# Mutating a nanobody against a bacterial monooxygenase

The nanobody covers a largely helical surface of an antibiotic biosynthesis monooxygenase from Pseudomonadota, extending onto a neighbouring loop and strand. The patch mixes hydrophobic side chains, including three phenylalanines, with several acidic ones. All structures and binding effects here are computed rather than measured, and may be mistaken.

Target sequence: MTELTNIAFIRALPGKSLELGRELCALVTPTREEEGCIGYEVHQSGDDPDIWFLYENWRSAEDMEAHFDTPHFAAFSERAEMLVEGELTLHRFMRYSDVKVIEARGCAA

Starting nanobody: QVQLQESGGGLVQAGGSLRLSCAASGSTRSPRKMTWYRQAPGKQREWVATMIGLGIKRYASSVEGRFTLSRDNAKNTVYLQMNSLKPEDTAVYYCNLQYGSDDYWGQGTQVTVSS

Predicted structure:
Amino acid sequence: MTELTNIAFIRALPGKSLELGRELCALVTPTREEEGCIGYEVHQSGDDPDIWFLYENWRSAEDMEAHFDTPHFAAFSERAEMLVEGELTLHRFMRYSDVKVIEARGCAA
Amino acid sequence: QVQLQESGGGLVQAGGSLRLSCAASGSTRSPRKMTWYRQAPGKQREWVATMIGLGIKRYASSVEGRFTLSRDNAKNTVYLQMNSLKPEDTAVYYCNLQYGSDDYWGQGTQVTVSS
């Protein structure tokens, strides 16, 4: 399985940024409890408080897709339909730096 | 309670375009997940494309770049725009909508692409 980094950008509707932030933060703990979640972090833009950025690390693309089927994501997306301007912007990456060494580095690590 | 009506299928020449529609009634909320599948005679049903909440979209590699999902929330309708159609795209196309843990299926709409 290949680890996946997912980058999400979300713009709040005018006047809805704090409410969106609360909903995003409520998503963090249950998402981190998913078996395939390596990391899940919510950020607010320092330049534009209506822009939110999620930095996500998943064990595999399959595990990230399973996230979208969870009850906590379903609840979030339903509530967020009235908070978000437009649609989410998602970008998927494979980490290129710090590639884990499985065998040859066991003694040095 | 949720009912689906698929439309937009038909006969088209290779290289042509069609837009499929999946209109839902019986709910005022957007579905959690909407998926298009297709099935050609004698073959297994194949995943085509999925739209998830907040406009997240996924496509099978065989259709990526040619097919585009969109939605119109005012009409409670999801669309599949199919461009650059090939004879291999010939199939009955089915819409599946999920609300919570429940699935709803349309009856299917035939797409036939001639060379």
């Amino acid at each position: 399985m290949t680890e996946l980094t997912n980058i999400a950008f979300i713009r709040a509707l005018p006047g809805k940024s704090l409410e969106l932030g609360r909903e995003l933060c409520a998503l963090v703990t249950p998402t981190r409890e998913e078996e395939g979640c390596i990391g899940y972090e919510v950020h607010q833009s320092g330049d534009d408080p209506d822009i939110w950025f999620l930095y996500e690390n998943w064990r595999s693309a399959e595990d990230m897709e399973a996230h979208f089927d969870t009850p906590h994501f379903a609840a979030f997306s339903e509530r967020a339909e009235m908070l978000v301007e437009g649609e989410l912007t998602l970008h998927r990456f494979m980490r290129y730096s710090d590639v884990k060494v499985i065998e040859a580095r066991g003694c040095a690590a | 309670q949720v009912q689906l009506q698929e439309s937009g299928g038909g006969l088209v020449q290779a290289g042509g375009s069609l837009r499929l529609s999946c209109a839902a009634s019986g709910s005022t909320r957007s579905p959690r997940k909407m998926t298009w599948y297709r099935q050609a005679p004698g073959k297994q049903r194949e995943w085509v494309a999925t739209m998830i909440g907040l406009g997240i979209k996924r496509y099978a590699s065989s259709v990526e770049g040619r097919f585009t999902l969109s939605r119109d929330n005012a009409k409670n309708t999801v669309y599949l725009q199919m461009n650059s159609l090939k004879p291999e795209d010939t199939a009955v196309y089915y819409c599946n909508l999920q609300y919570g843990s429940d699935d709803y299926w349309g009856q299917g709409t035939q797409v036939t692409v001639s060379s």

Residues are numbered sequentially along each chain, not by an antibody scheme. Each round mutates the nanobody and compares the result with the parent sequence, the best design so far.

## Round 1: Arg32→Trp

Arg32, in CDR1, forms a salt bridge with target Asp69 and rests against Ala74. Replacing it with tryptophan is predicted to improve binding, and the mutation is kept. The ring lies against target Asp69, Ala74 and Glu78, while the backbone of nanobody Gly100 gains a hydrogen bond to Glu78. Broader packing probably outweighs the lost charge pair.

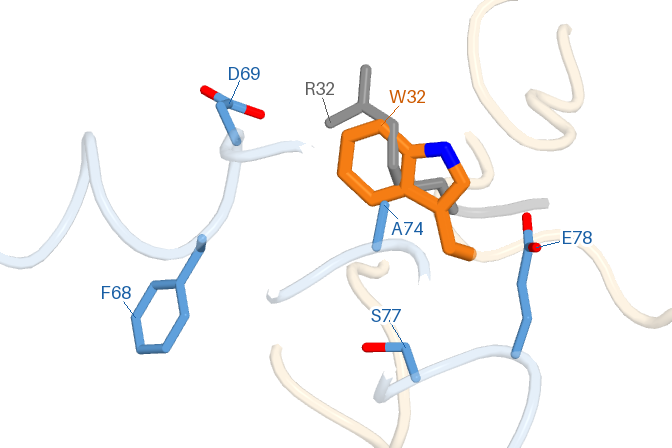
Arg32→Trp, with the old side chain gray, the new one orange, and target residues including Asp69, Ala74 and Glu78 blue. Each close-up shows one of several predicted models, with close polar atoms joined by dashes; the discussion ignores those that don't recur across predictions.

## Round 2: Gly53→Arg

Gly53, in CDR2, only grazes target Phe73 and Ser77. Arginine here is predicted to impair binding severely and is dropped. It hydrogen-bonds to the target's Ala74 backbone and pairs with Glu81, but nanobody Trp32 and Gly100 lose their hold on target Glu78, and nanobody Asn73 its hydrogen bond to Glu81. In this parent sequence, the losses may exceed the gains.

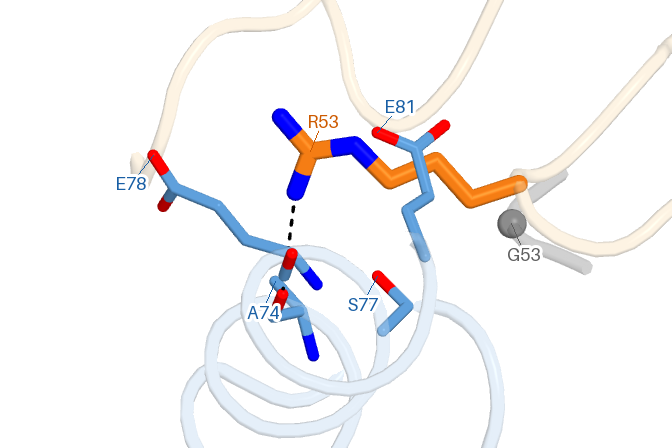
Gly53→Arg beside target Ala74, Ser77, Glu78 and Glu81.

## Round 3: Gly55→Tyr

Gly55, also in CDR2, makes marginal contact with target Glu87. Tyrosine is predicted to impair binding greatly, so glycine stays. The variant cannot be placed reliably on the target, perhaps because this part of the loop has no room for a large ring.

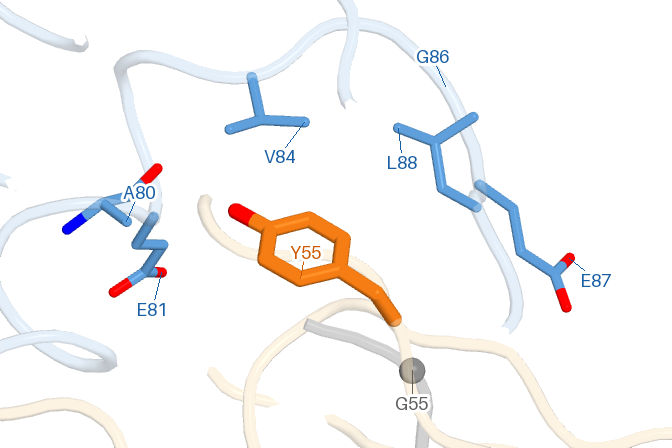
Gly55→Tyr with target Glu81, Val84, Glu87 and Leu88.

## Round 4: Ile52→Trp

Ile52, in CDR2, sits against target Phe68 and Phe73. The change to tryptophan is predicted to improve binding and joins Trp32 in the parent sequence. Trp52 still contacts target Phe68 and adds hydrogen bonds to its backbone and to Asp69. A side chain combining nonpolar surface with a hydrogen-bond donor seems to suit this spot.

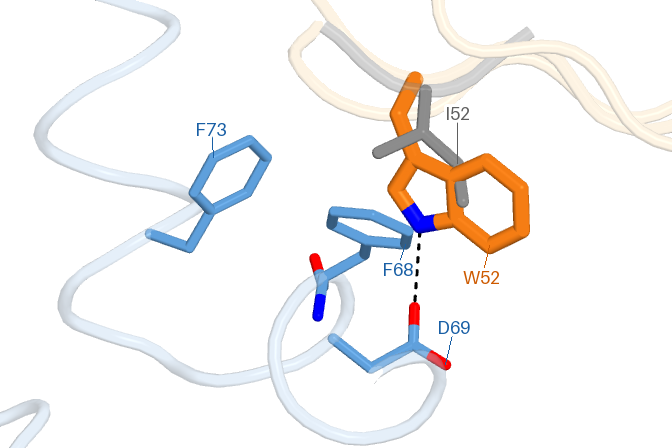
Ile52→Trp beside target Phe68, Asp69 and Phe73.

## Round 5: Leu54→Gln

CDR2's Leu54 nestles among target Phe76, Ala80, Val84 and Leu88, sharing a backbone hydrogen bond with Leu88. Glutamine is predicted to impair binding and is discarded. It keeps that bond and adds one to the target's Ser77 backbone, but leaves Phe76 and Ala80. A polar amide is likely a poor match for this hydrophobic pocket.

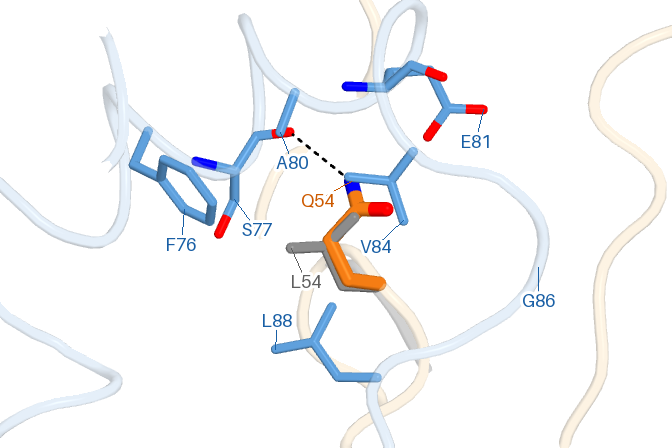
Leu54→Gln among target Phe76, Ser77, Ala80, Val84 and Leu88.

## Round 6: Gly55→Thr

Threonine replaces the glycine that skims target Glu87. This is predicted to impair binding, and the parent sequence stands. Thr55 hydrogen-bonds to target Glu81 and the Leu88 backbone, but the nanobody shifts and its Trp52 loses both hydrogen bonds. Accommodating the branched side chain apparently costs better contacts elsewhere.

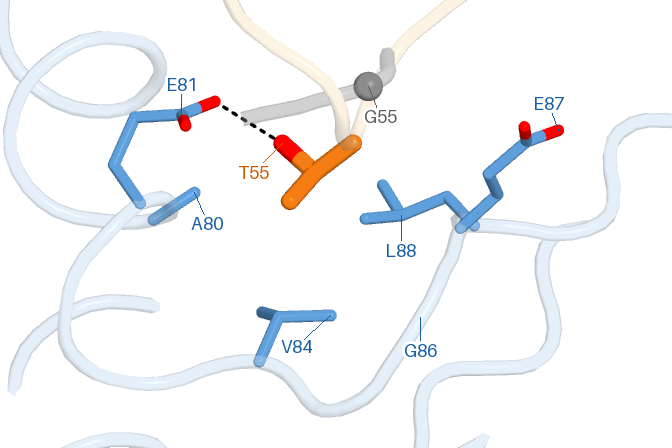
Gly55→Thr near target Glu81, Val84 and Leu88, with the old nanobody superposed on the new pose.

## Round 7: Trp52→Lys

Trp52 contacts target Phe68 and hydrogen-bonds to its backbone and to Asp69. With lysine, binding is predicted to be essentially unchanged, so tryptophan remains. Lys52 also lies along Phe68 and forms a salt bridge with Asp69, suggesting that its hydrocarbon chain and charged tip fill the same two roles.

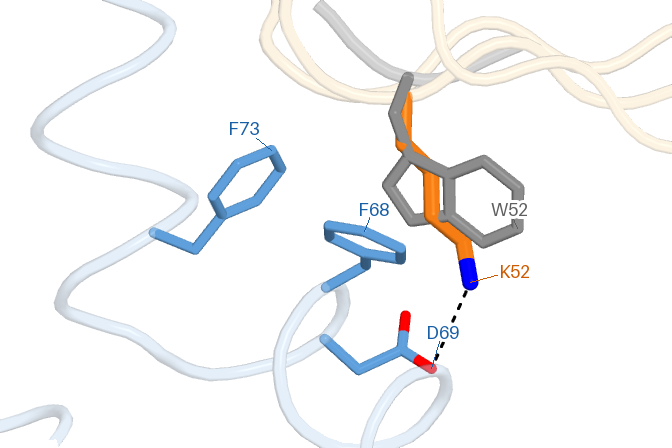
Trp52→Lys beside target Phe68, Asp69 and Phe73.

## Round 8: Trp52→Val

The same tryptophan, spanning target Phe68 and Asp69, becomes valine. The mutation is predicted to impair binding and is not kept. Val52 touches target Phe68 and Phe73, as isoleucine did, but offers Asp69 no polar partner, which probably explains the decline.

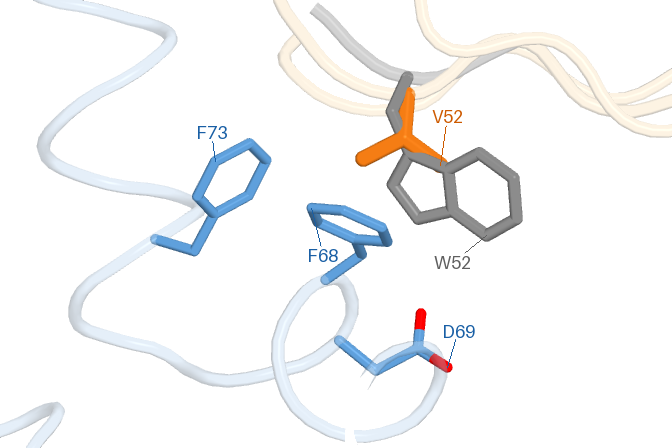
Trp52→Val beside target Phe68, Asp69 and Phe73.

## Round 9: Gly53→Pro

Gly53 now just brushes target Ser77. Proline is predicted to impair binding and is set aside. It presses against Ser77, but nanobody Trp32 loses target Glu78, Trp52 its bond to the target's Phe68 backbone, and Leu54 target Phe76. The rigid ring may distort the loop.

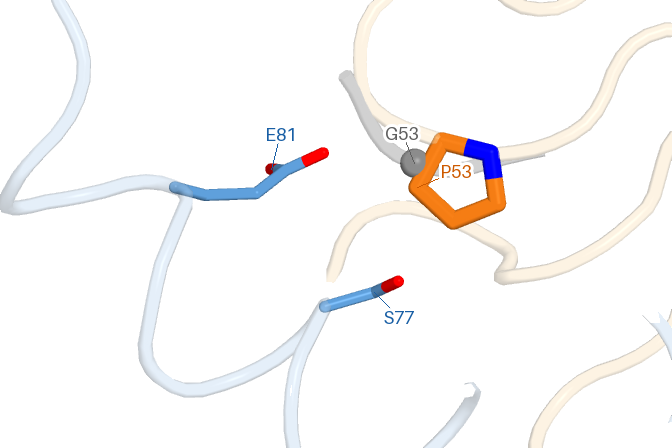
Gly53→Pro near target Ser77 and Glu81.

## Round 10: Ile56→Phe

Ile56, in CDR2, fits against target Phe68, Phe73 and Leu90. Substituting phenylalanine is predicted to impair binding, so isoleucine stays. The ring retains Phe68 and Leu90 but misses Phe73; a branched aliphatic shape may fit this cluster better than a flat one.

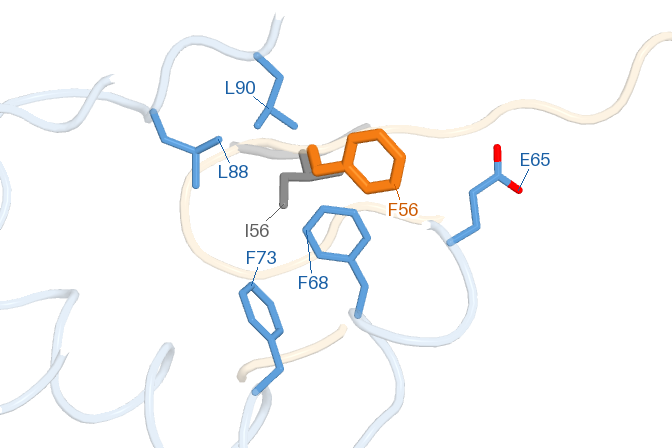
Ile56→Phe among target Phe68, Phe73, Leu88 and Leu90.

## Round 11: Gly53→Arg

Gly53, in faint contact with target Ser77, again becomes arginine, now next to Trp52. The mutation is predicted to improve binding and is carried forward. Arg53 hydrogen-bonds to target Ser77 and the Ala74 backbone and lies along Glu78 and Glu81, acidic surroundings that should suit its charge. Only Ile52→Trp distinguishes this variant from that of round 2, so arginine's effect depends on its neighbour, though the contacts do not fully show why.

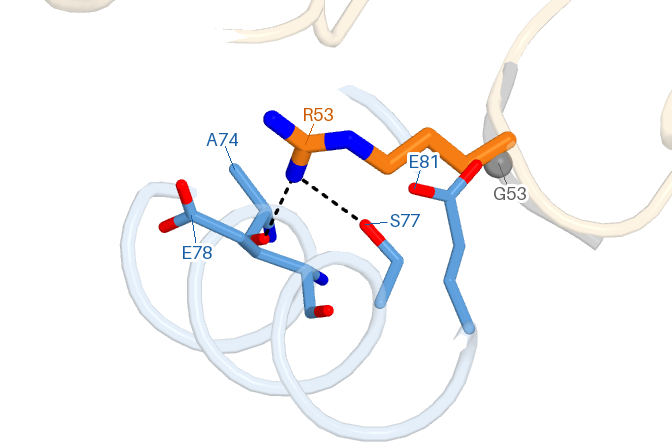
Gly53→Arg with target Ala74, Ser77, Glu78 and Glu81.

## Round 12: Leu54→Phe

Leu54 now contacts target Ser77, Ala80, Glu81 and Leu88. Phenylalanine is predicted to impair binding and is dropped. It additionally reaches target Phe76 and Val84, but nanobody Arg53 loses its bond to target Ala74, and framework Arg71 its salt bridge with target Glu81. The extra bulk probably displaces these polar contacts.

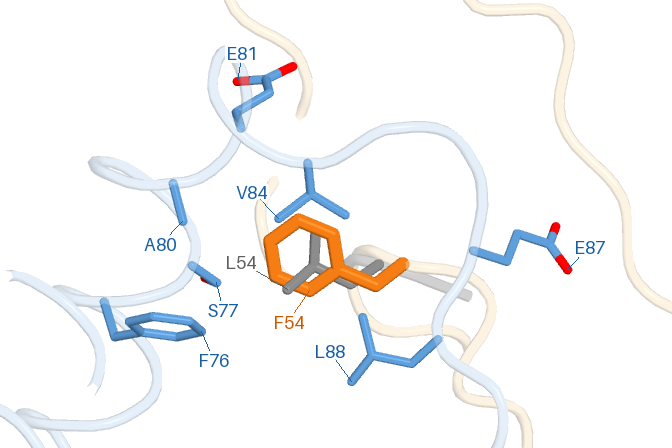
Leu54→Phe among target Phe76, Ala80, Glu81, Val84 and Leu88.

## Round 13: Gly55→Ser

Serine replaces Gly55 at the edge of target Glu87. No appreciable change in binding is predicted, and glycine is retained. Ser55 hydrogen-bonds to Glu87, while the backbone bond between nanobody Leu54 and target Leu88 disappears, plausibly an even trade.

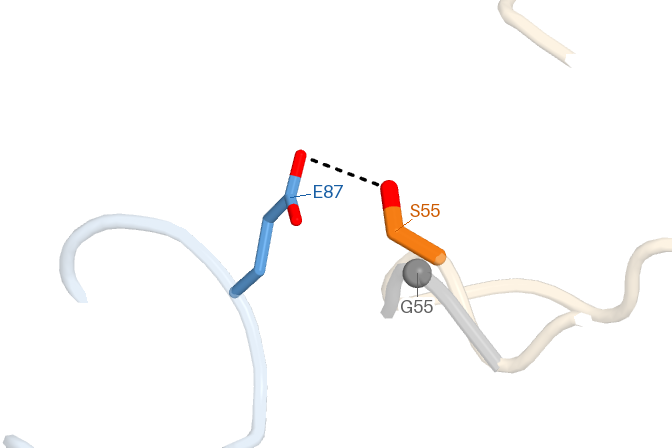
Gly55→Ser beside target Glu87.

## Round 14: Ser30→Thr

Ser30, in CDR1, scarcely reaches target Glu81. Threonine is predicted to leave binding about the same and is not adopted. Its contact is equally faint, so the added methyl group probably has little to act on.

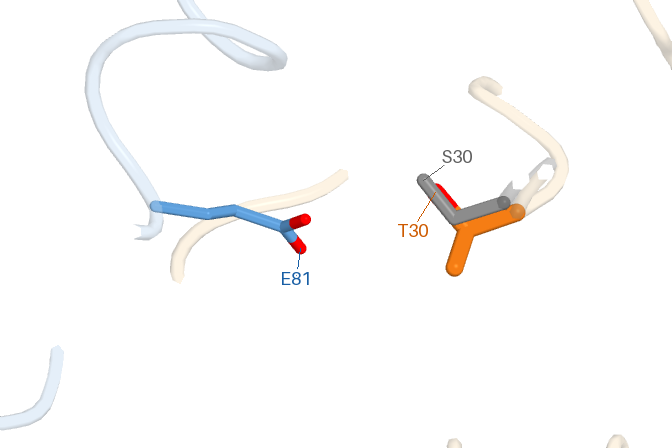
Ser30→Thr near target Glu81.

## Round 15: Trp32→His

Trp32 rests on target Asp69 and Ala74. Predicted binding is similar with histidine, and tryptophan stays. His32 keeps only the Ala74 contact, and nanobody Trp52 loses its bond to the target's Phe68 backbone. A smaller ring over Ala74 may be sufficient.

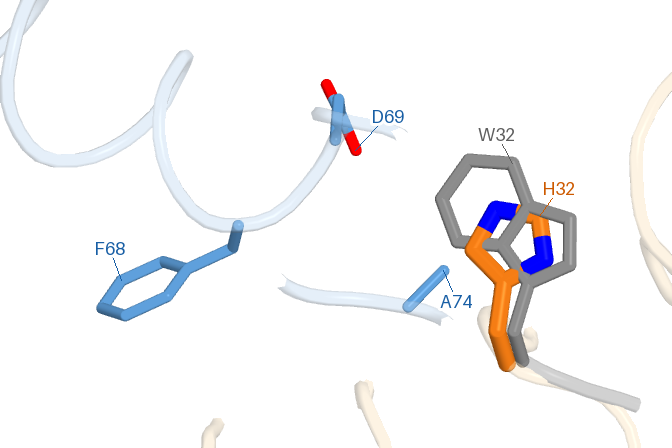
Trp32→His beside target Phe68, Asp69 and Ala74.

## Round 16: Leu54→Asp

Leu54, lodged between target Ser77, Ala80, Glu81 and Leu88, becomes aspartate. This is predicted to impair binding sharply, and leucine is retained. No dependable pose emerges; burying a carboxylate among hydrophobic residues, close to Glu81, is likely costly.

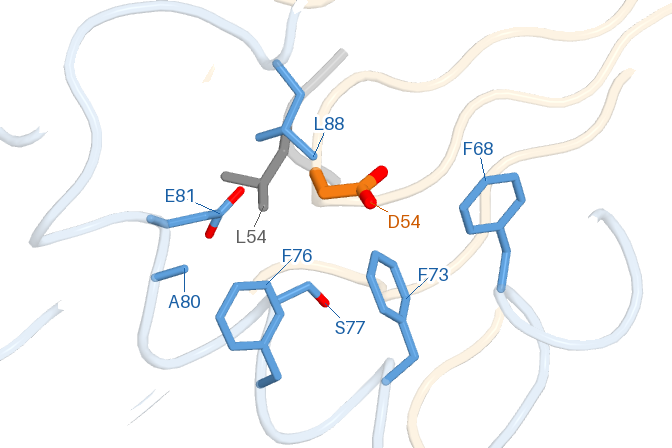
Leu54→Asp superposed on the earlier design's pose, with target Phe76, Ala80, Glu81 and Leu88.

## Round 17: Leu54→Glu

Glutamate takes the place of the same leucine between target Ala80 and Leu88. It is predicted to impair binding severely and is discarded. The pose is again uncertain, and the extra methylene presumably does little to relieve the misplaced charge.

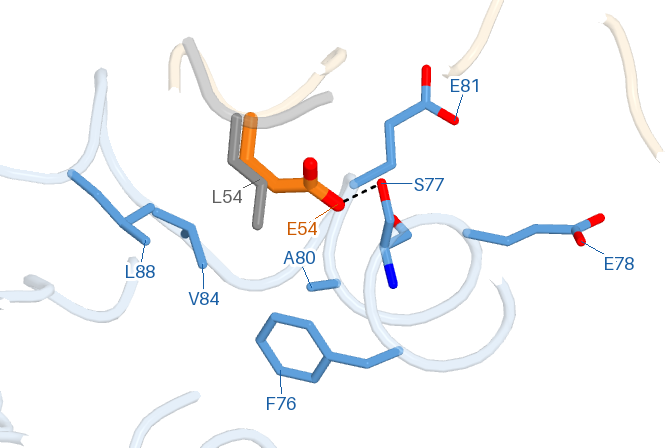
Leu54→Glu with target Phe76, Ala80, Glu81 and Leu88.

## Round 18: Leu54→Val

Leu54, which spans the target helix and loop residue Leu88, is shortened to valine. The change is predicted to impair binding greatly, leaving the parent sequence as it was. Without a reliable pose, contacts cannot explain this, but hydrophobicity alone seems insufficient without leucine's reach and shape.

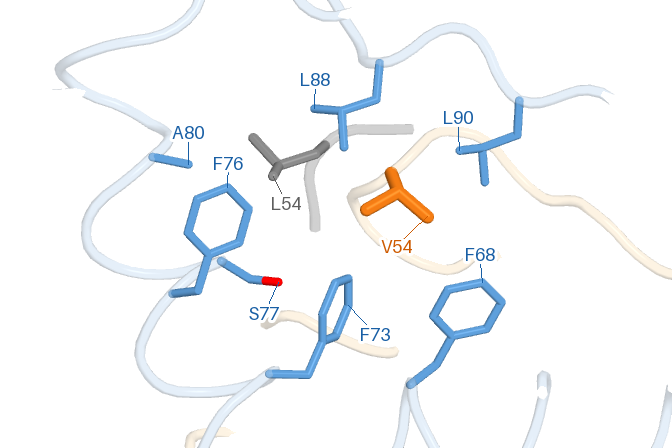
Leu54→Val with target Phe76, Ser77, Ala80 and Leu88.

## The resulting design and what the target favors

The best design carries Arg32→Trp + Ile52→Trp + Gly53→Arg and is predicted to bind far better than the starting nanobody, with a confidently modelled interface.

Final nanobody: QVQLQESGGGLVQAGGSLRLSCAASGSTRSPWKMTWYRQAPGKQREWVATMWRLGIKRYASSVEGRFTLSRDNAKNTVYLQMNSLKPEDTAVYYCNLQYGSDDYWGQGTQVTVSS

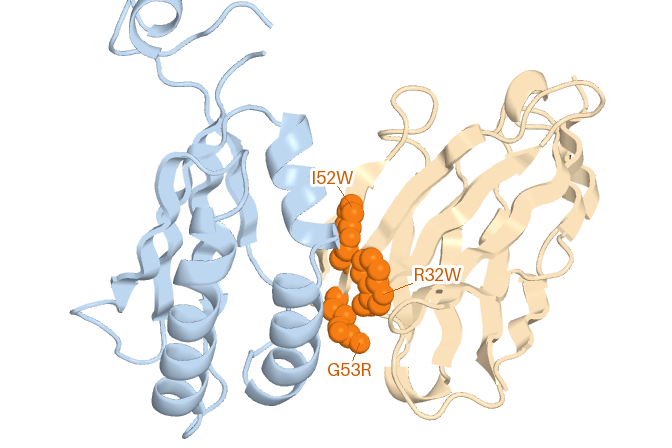
The whole final complex, with the target pale blue, the nanobody pale orange and the side chains that differ from the start as orange spheres.

The predictions favor an interface built around CDR2, with Leu54 against target Ala80 and Leu88, and Ile56 against target Phe68, Phe73 and Leu90. Nanobody position 52 does best with a long side chain that covers target Phe68 and offers Asp69 a polar partner, as tryptophan and lysine do. Position 32 prefers a ring, tryptophan or histidine, over target Ala74. Arginine at 53 helps beside Trp52 but harms beside Ile52. Around this core, nanobody Arg29, Lys33, Arg58 and Arg71 form modelled salt bridges with target Glu78, Asp69, Glu65 and Glu81, respectively, although their contributions are untested.

The predictions disfavor polar, acidic, shorter or bulkier replacements for Leu54, phenylalanine at 56, proline at 53, and threonine or tyrosine at 55, where the smaller glycine or serine is preferred. They also caution against gaining local contacts at the expense of those that neighbouring residues already make.